User: How can a binder cover greasy side chains while satisfying the polar groups scattered among them? That is the problem at this site on a cysteine-rich CPCC domain-containing protein from Lysinibacillus.

The target: MLIFSRELALTNYAIYKISSLSKNEIDNILCSDYLDEEGETKEYDSVYSPNVQNFLVGHFTTIILVGISNNFLKKFLEDCFKDDVNIIGDEEVLYKCPCCGYLTLSTRGEYEVCRVCMWEDDGRSENDIERISSVNHSSIKDYRDKHRMLLEPENIPYKKGD

The starting minibinder, 87 residues long: QEEITASEQAEAIFFFLKLIFEHFGERFAEDIEEFIEDADELSEEEVKERLEEMAKDLESMVDLFLEYLEALAEAIESEETRTKEEE

Computed backbone of the complex, before any changes:
């Protein structure tokens, strides 16, 4: 049995994901997010340089992968190492998306986009399913029907809320 | 089971680093293949530039891998020291 802290599990998953990207995919991320104080892309000798890779790992672990469930990380690591894995530590504390019910939101009512269903959170209650949301151009009820494929529970890497 | 041994953790990390190093090797091999396909159409100066860029990429990959190995070795030493002091 292999034992991982959540921090180490996320770091290894981030390194794996980044190593699987093409140079073009990395360049696109760096153009968007590897910026100096003036908003210009920082210079680097290679996308593989330690400074760039350390930035990418931090970007993934603190932003891209926030809220990934320990169950998903366990399955990923078990598949990689061909051994039983136990993860120690709790997932980040996130709010439940009022549309899909997954724990994906760092705040409420600030139009954060849910990573599972893409609903933009205007702060409404999960019971407020009939009122049209101006930013989503839909009610929750209609949005669920239209986006059923995003809401189906198959390998969703986030925790479902109560 | 709430304890993680340094040996079990190190073995898992080394295996994972091996997998990551294989991915880097694949990327570099792709660069070599592309260079071979283009070589007859490149000027002497373009060949030099391509080889210099490939050398920078390889050096950076090695530097990164060494940093990961050093960080792992430090983590293992810290765990062993902390465990002894607690006894």
């Amino acid at each position: 049995m292999l034992i991982f802290s959540r921090e180490l599990a996320l770091t290894n998953y981030a390194i794996y994901k980044i190593s699987s990207l093409s140079k073009n995919e990395i360049d696109n991320i760096l153009c968007s997010d590897y910026l100096d104080e003036e908003g210009e892309t920082k210079e680097y000798d290679s996308v593989y340089s330690p400074n760039v890779q350390n930035f990418l790992v931090g970007h993934f672990t603190t932003i891209i992968l926030v809220g990934i469930s320990n169950n998903f990380l366990k399955k990923f690591l078990e598949d990689c190492f061909k051994d039983d894995v136990n993860i120690i530590g709790d997932e980040e504390v996130l709010y439940k998306c009022p549309c899909c019910g997954y724990l994906t939101l760092s705040t409420r009512g600030e139009y954060e986009v849910c990573r599972v269903c893409m609903w933009e959170d205007d702060g409404r209650s999960e019971n407020d399913i009939e009122r049209i949301s101006s930013v989503n151009h839909s009610s929750i009820k209609d949005y669920r029907d239209k986006h059923r494929m995003l809401l189906e529970p198959e390998n969703i890497p986030y925790k479902k809320g109560d | 089971q709430e304890e993680i041994t340094a040996s079990e953790q190190a073995e898992a990390i080394f295996f994972f680093l091996k997998l990551i190093f294989e991915h880097f090797g694949e990327r570099f091999a792709e660069d070599i293949e592309e260079f071979i396909e283009d070589a007859d159409e490149l000027s002497e100066e373009e060949v030099k530039e391509r080889l210099e860029e490939m050398a920078k990429d390889l050096e950076s990959m090695v530097d990164l891998f060494l940093e990961y190995l050093e960080a792992l070795a430090e983590a293992i030493e810290s765990e062993e020291t902390r465990t002894k002091e607690e006894e």

Reply: Two binder helices do most of the covering. Every structure and change in binding discussed here is computed, not measured.

User: True or false: Asp57Glu and the starting design bind about equally.

Reply: False; predicted binding is far worse. In the second helix, Asp57 forms a salt bridge with target Lys23, hydrogen-bonds to Ser46 and rests against Tyr48. The mutant cannot be placed reliably. Glutamate keeps the charge but adds a carbon, so precise reach probably matters.

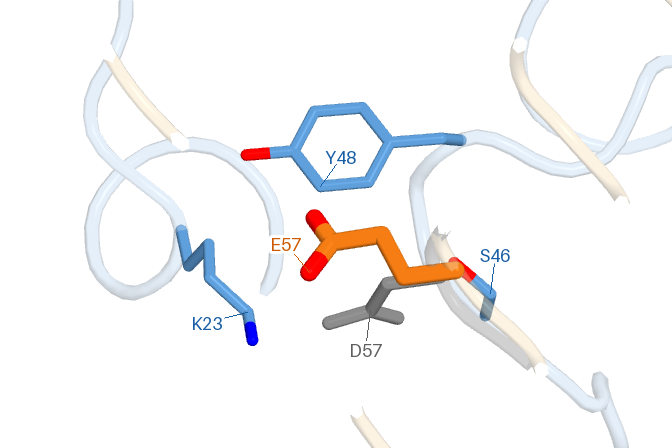
Asp57Glu overlaid on the earlier pose, with the old side chain gray, the new orange, and target Lys23, Ser46 and Tyr48 blue. These views use one predicted model apiece and draw its polar contacts as dashes; only those that persist from model to model count as bonds in the text.

User: Describe how Glu3Phe + Leu19Met + Asp57Thr binds.

Reply: Far more weakly, by prediction, with no dependable pose. Glu3 has no steady partner and Leu19 touches target Tyr16. Losing the Asp57 carboxylate is a plausible cause, though not isolated.

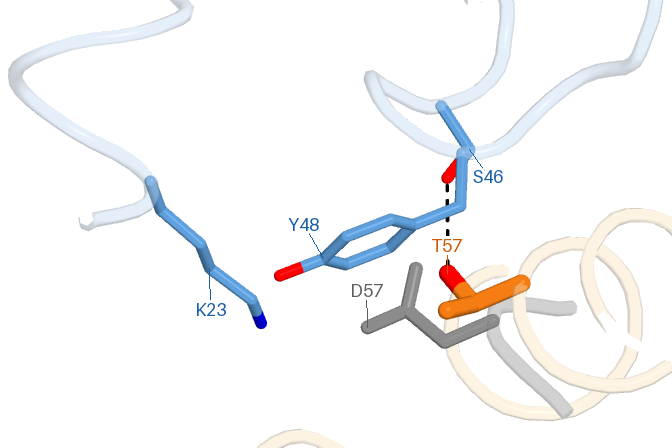
Asp57Thr near target Lys23, Ser46 and Tyr48.

User: Could Phe16Gln cost the binder some grip?

Reply: No, the predicted grip tightens greatly. In the first helix, Phe16 lies against target Asn12, Phe76 and Phe81. Gln16 instead hydrogen-bonds to Asn12 and touches Ile15, suggesting that the target's amide prefers a polar partner. Binder Ile4 and Glu8 also gain contacts along the target's N-terminal strand, while Ala12 and His23 lose some. This becomes the working design, the baseline for comparison.

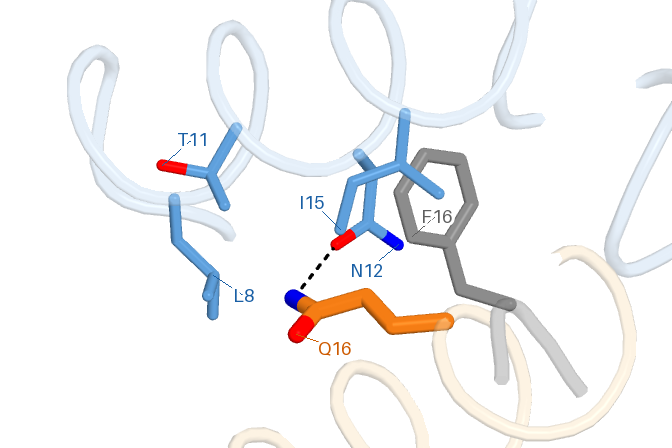
Phe16Gln near target Asn12 and Ile15, with the old binder laid onto the new pose.

User: Up, down or flat for Arg27Tyr + Ser60Lys + Met61Val?

Reply: Sharply down in the prediction, and the pose is uncertain. Arg27 hydrogen-bonds to the backbone of target Leu21, and all three original residues touch target Tyr48. Reshaping them together may spoil the fit around that ring.

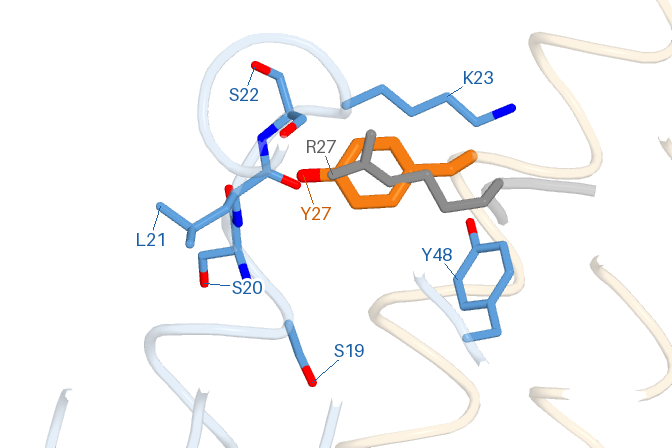
Arg27Tyr overlaid on the earlier pose near target Leu21, Ser22 and Tyr48.

User: Classify Asp57Tyr + Asp63Thr: affinity-enhancing, affinity-reducing or neutral?

Reply: Strongly affinity-reducing, as modelled, with no trustworthy placement. Asp57 now contacts target Ser46 and Tyr48, and Asp63 touches Pro50. A bulky ring probably cannot reproduce aspartate's hydrogen bond to Ser46, though Thr63 may contribute.

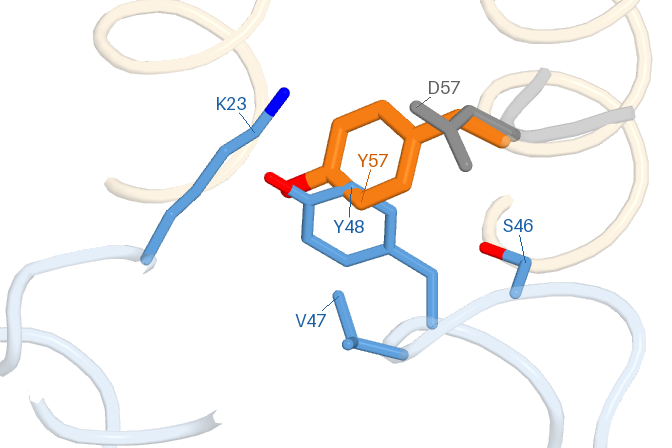
Asp57Tyr overlaid on the earlier pose near target Lys23, Ser46 and Tyr48.

User: True or false: Glu11Trp + Arg27Tyr binds about as well as the working design.

Reply: False; it is predicted to bind worse. Trp11 settles against target Phe81, which Glu11 only grazes. Tyr27 keeps contact with target Tyr48 but loses arginine's hold on Ser22 and the Leu21 backbone, which may outweigh the gain.

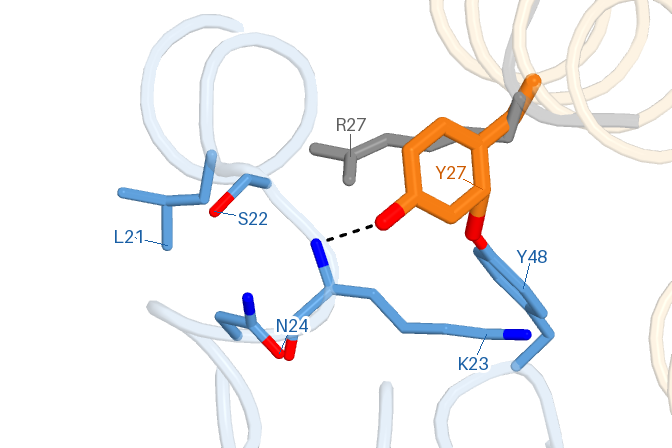
Arg27Tyr near target Leu21, Ser22 and Tyr48.

User: How does Ile4His + His23Ser + Asp57His compare?

Reply: Computed binding is far weaker, with no clear pose. Ile4 lies along target Ile3, Phe4 and Ser5, and His23 hydrogen-bonds to the Ser19 backbone. Both are disturbed along with Asp57, so the causes cannot be separated.

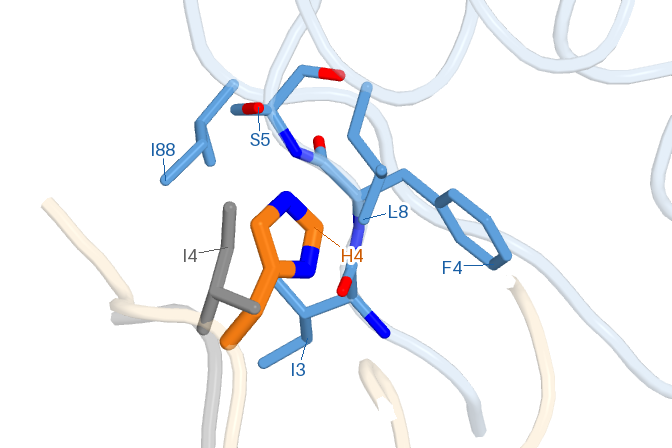
Ile4His overlaid on the earlier pose near target Ile3, Phe4 and Ser5.

User: Could Leu19Phe + Asp31Thr + Asp57Tyr loosen the grip?

Reply: Yes, greatly, according to the prediction, which finds no reliable arrangement. Leu19 covers target Ile15 and Tyr16, while Asp31 pairs with Lys23. Removing both aspartates probably leaves that lysine and target Ser46 without partners.

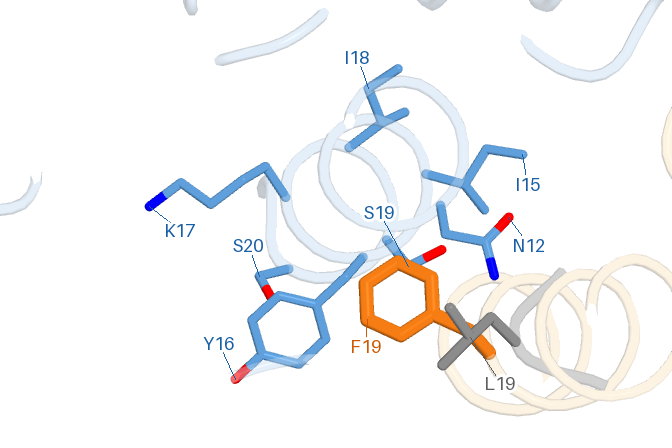
Leu19Phe overlaid on the earlier pose near target Ile15 and Tyr16.

User: Up, down or flat for Glu2Lys + Leu19Glu + Asp31Met?

Reply: Flat, as predicted. Binder position 2 stays peripheral, Glu19 merely brushes the target residues that leucine covers, and Met31 gives up the salt bridge to target Lys23. Binder Phe15 gains contact with target Asn12, but the contacts do not explain why the losses cost so little.

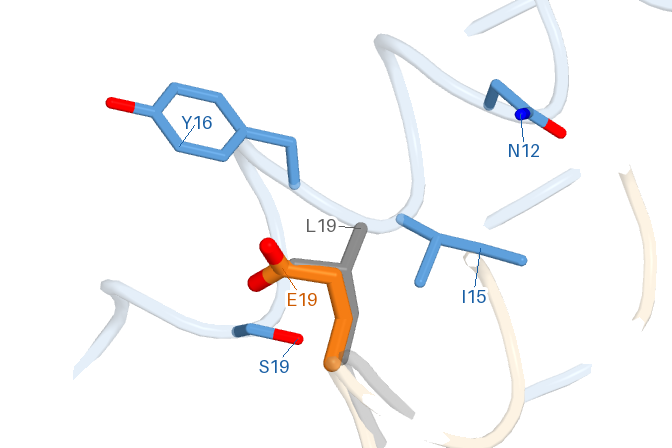
Leu19Glu near target Ile15, Tyr16 and Ser19.

User: How would you classify Ile4Thr + Phe15Met?

Reply: Predicted to be affinity-enhancing. In the N-terminal loop, Thr4 replaces isoleucine's packing with hydrogen bonds to the backbone of target Ile3 and Ser5; a hydroxyl suits an exposed strand edge. Met15 keeps phenylalanine's contacts with target Cys80 and Phe81. Binder Ala12 gains a backbone hydrogen bond to target Asn12, while Arg27 loses its bond to Leu21. Either substitution could be responsible, and both join the working design.

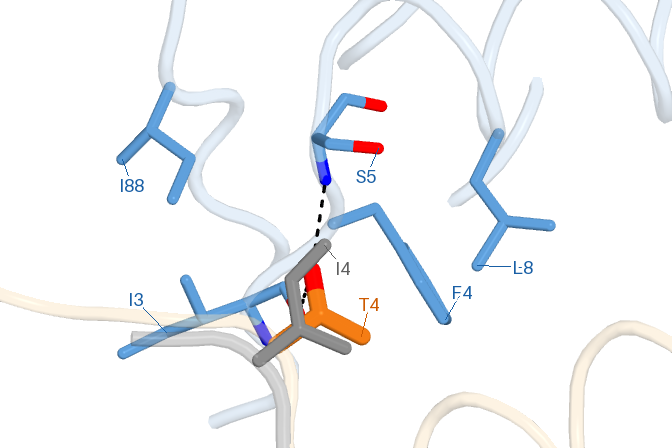
Ile4Thr near target Ile3, Phe4 and Ser5.

User: True or false: Gln1Asn + Arg27His and the working design bind about equally.

Reply: True, as computed. Neither residue at position 1 has a steady partner. His27 trades arginine's contact with target Lys23 for a hydrogen bond to Tyr48, apparently an even exchange.

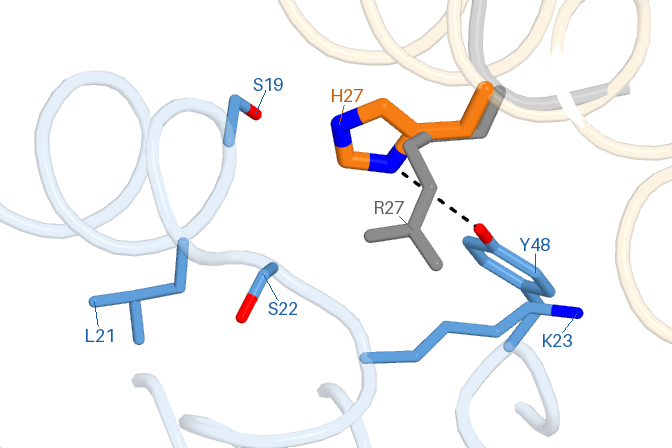
Arg27His near target Lys23 and Tyr48.

User: Describe the binding of Glu11Asp + Leu64Trp.

Reply: It is expected to be far weaker. Position 11 still hardly reaches the target. Leu64 fits against target Pro50 and Gln53, whereas Trp64 keeps only Gln53. Binder Arg27 gains contacts, but Thr4 and Ile20 each lose one, so the large ring may be shifting the binder.

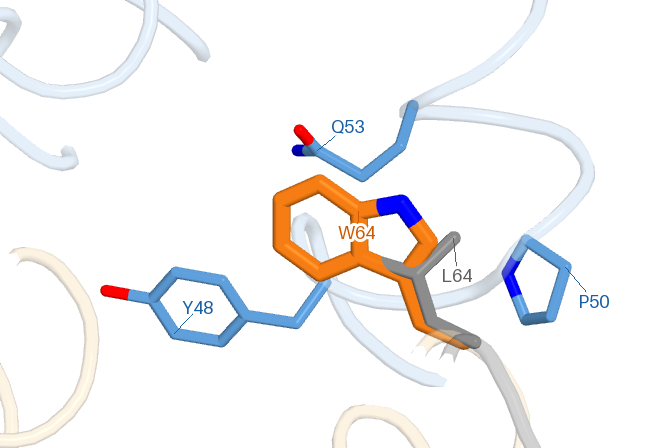
Leu64Trp near target Tyr48, Pro50 and Gln53.

User: Could Glu2Gln weaken the hold?

Reply: No, the predicted hold stays about as before. Both side chains only skim target Ile88, so the charge seems unimportant.

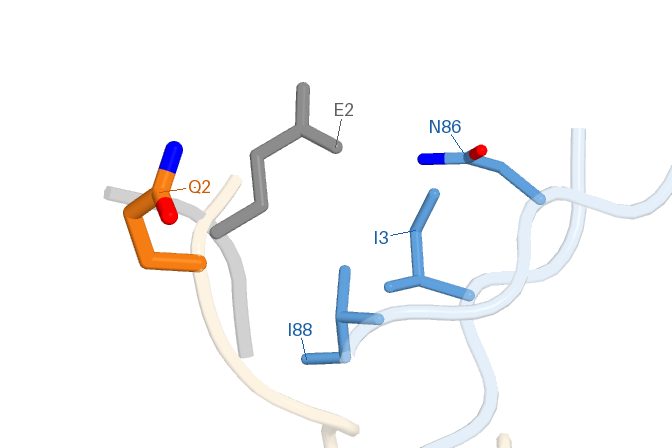
Glu2Gln near target Ile3, Asn86 and Ile88.

User: Up, down or flat for Glu2Tyr + Leu19Phe + His23Phe?

Reply: Flat in the model. Tyr2 reaches target Ile3, Phe19 adds Phe76 and Cys80, and Phe23 spreads over Tyr16, Ser19 and Ser20. Losing histidine's hydrogen bond to the Ser19 backbone may offset that extra packing.

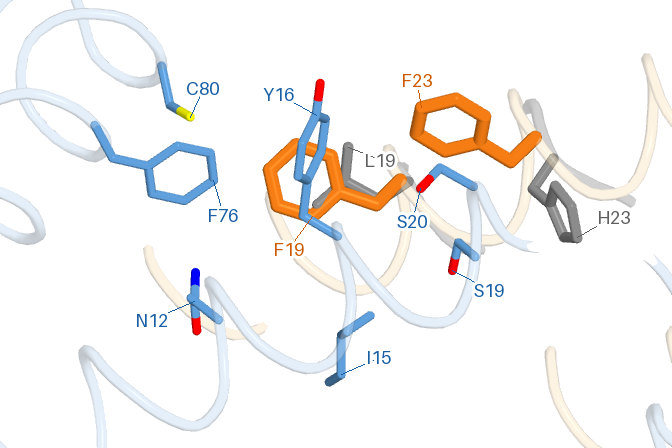
Leu19Phe and His23Phe near target Tyr16, Ser19, Phe76 and Cys80.

User: Which class fits Ser60Ala?

Reply: Neutral, by prediction. Alanine touches target Tyr48 and Ser49 just as serine does, so the hydroxyl appears dispensable.

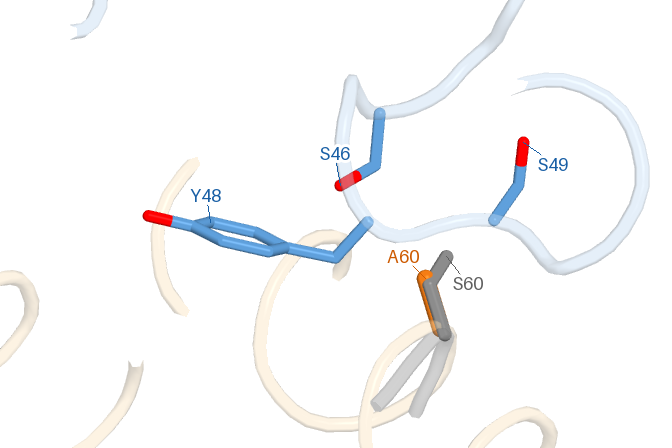
Ser60Ala near target Ser46, Tyr48 and Ser49.

User: True or false: Glu11Leu + His23Met + Arg27His binds about as well as the working design.

Reply: False; it is predicted to bind better. Leu11 nestles against target Leu2 and Phe81, greasy residues that glutamate scarcely meets. Met23 gives up histidine's hydrogen bond but spans target Ile18, Ser19 and Tyr48. His27 hydrogen-bonds to target Tyr48 and the Leu21 backbone, and binder Met15 reaches target Phe76. Since Arg27His made little difference alongside Gln1Asn, the nonpolar substitutions or the combination probably matter. All three are carried forward.

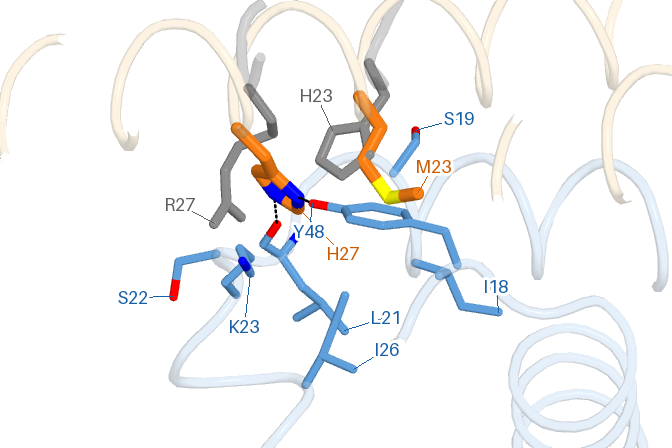
Arg27His and His23Met near target Ile18, Ser19, Leu21 and Tyr48.

User: How does Gln1Val + Gln16Tyr + Asp57Met bind?

Reply: Far more weakly, as modelled, without a credible pose. Gln1 has no steady contact, but the others remove Gln16's amide beside target Asn12 and Asp57's carboxylate beside Lys23 and Ser46. Either loss might suffice.

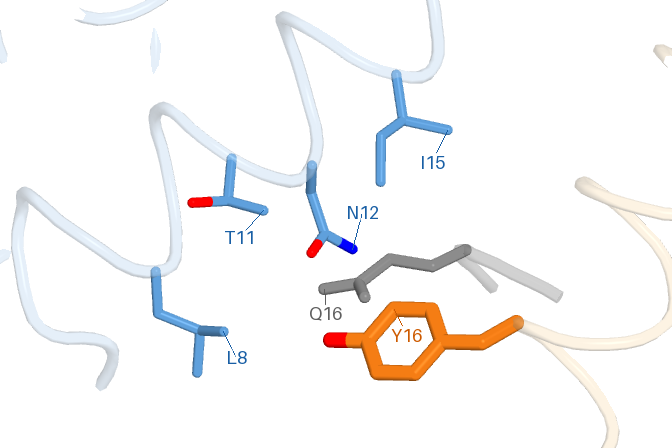
Gln16Tyr overlaid on the earlier pose near target Asn12 and Ile15.

User: Could Glu8Phe + Ala12Thr cost some grip?

Reply: Yes, the predicted grip loosens. Phe8 keeps target Leu2 but loses glutamate's hydrogen bond to the Ile3 backbone. Thr12 keeps target Phe4 but loses Leu8 and the backbone bond to Asn12. Binder Thr4, Leu11 and Met15 also shed contacts, suggesting that added bulk pries this end away.

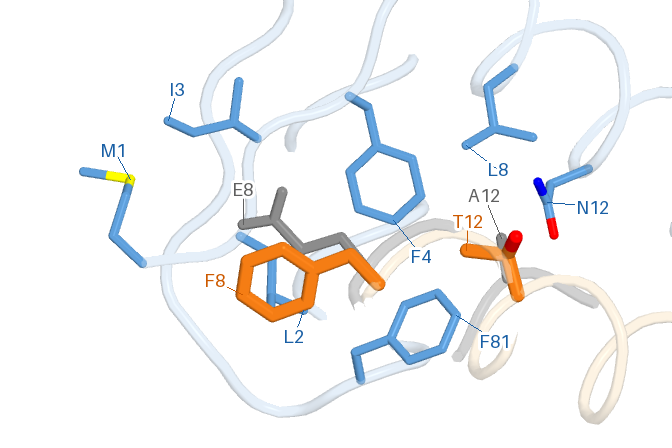
Glu8Phe and Ala12Thr near target Leu2, Ile3, Phe4, Leu8 and Asn12.

User: Which design is best overall, and what does this target want?

Reply: The best carries Ile4Thr + Glu11Leu + Phe15Met + Phe16Gln + His23Met + Arg27His, and is predicted to bind far better than the start, with a confidently modelled interface.

Its sequence: QEETTASEQALAIFMQLKLIFEMFGEHFAEDIEEFIEDADELSEEEVKERLEEMAKDLESMVDLFLEYLEALAEAIESEETRTKEEE

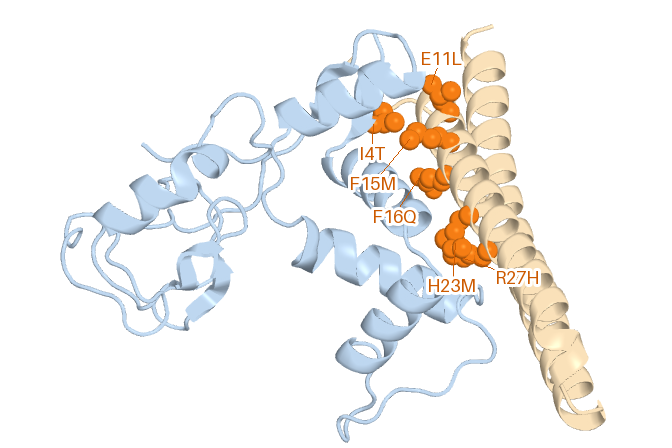
The final complex, with the target pale blue, the binder pale orange and the substituted side chains as orange spheres.

The predictions most clearly favor two polar binder residues: Gln16 facing target Asn12, and Asp57 facing Lys23 and Ser46. Every mutant that replaces Asp57 fares far worse, even with glutamate alone.

On evidence from combined substitutions, they favor hydrogen-bonding Thr4 and Glu8 along the target's strand, a small Ala12, and nonpolar Leu11 and Met15 around target Phe81. Met23 and His27 suit the surface around target Tyr48, as Leu64 suits Pro50. Binder positions 2 and 19 seem tolerant, and 60 accepts alanine. Avoid changing Asp57 or restoring phenylalanine at 16, and be wary of large rings at 8, 27 and 64: extra contact alone does not ensure better predicted binding.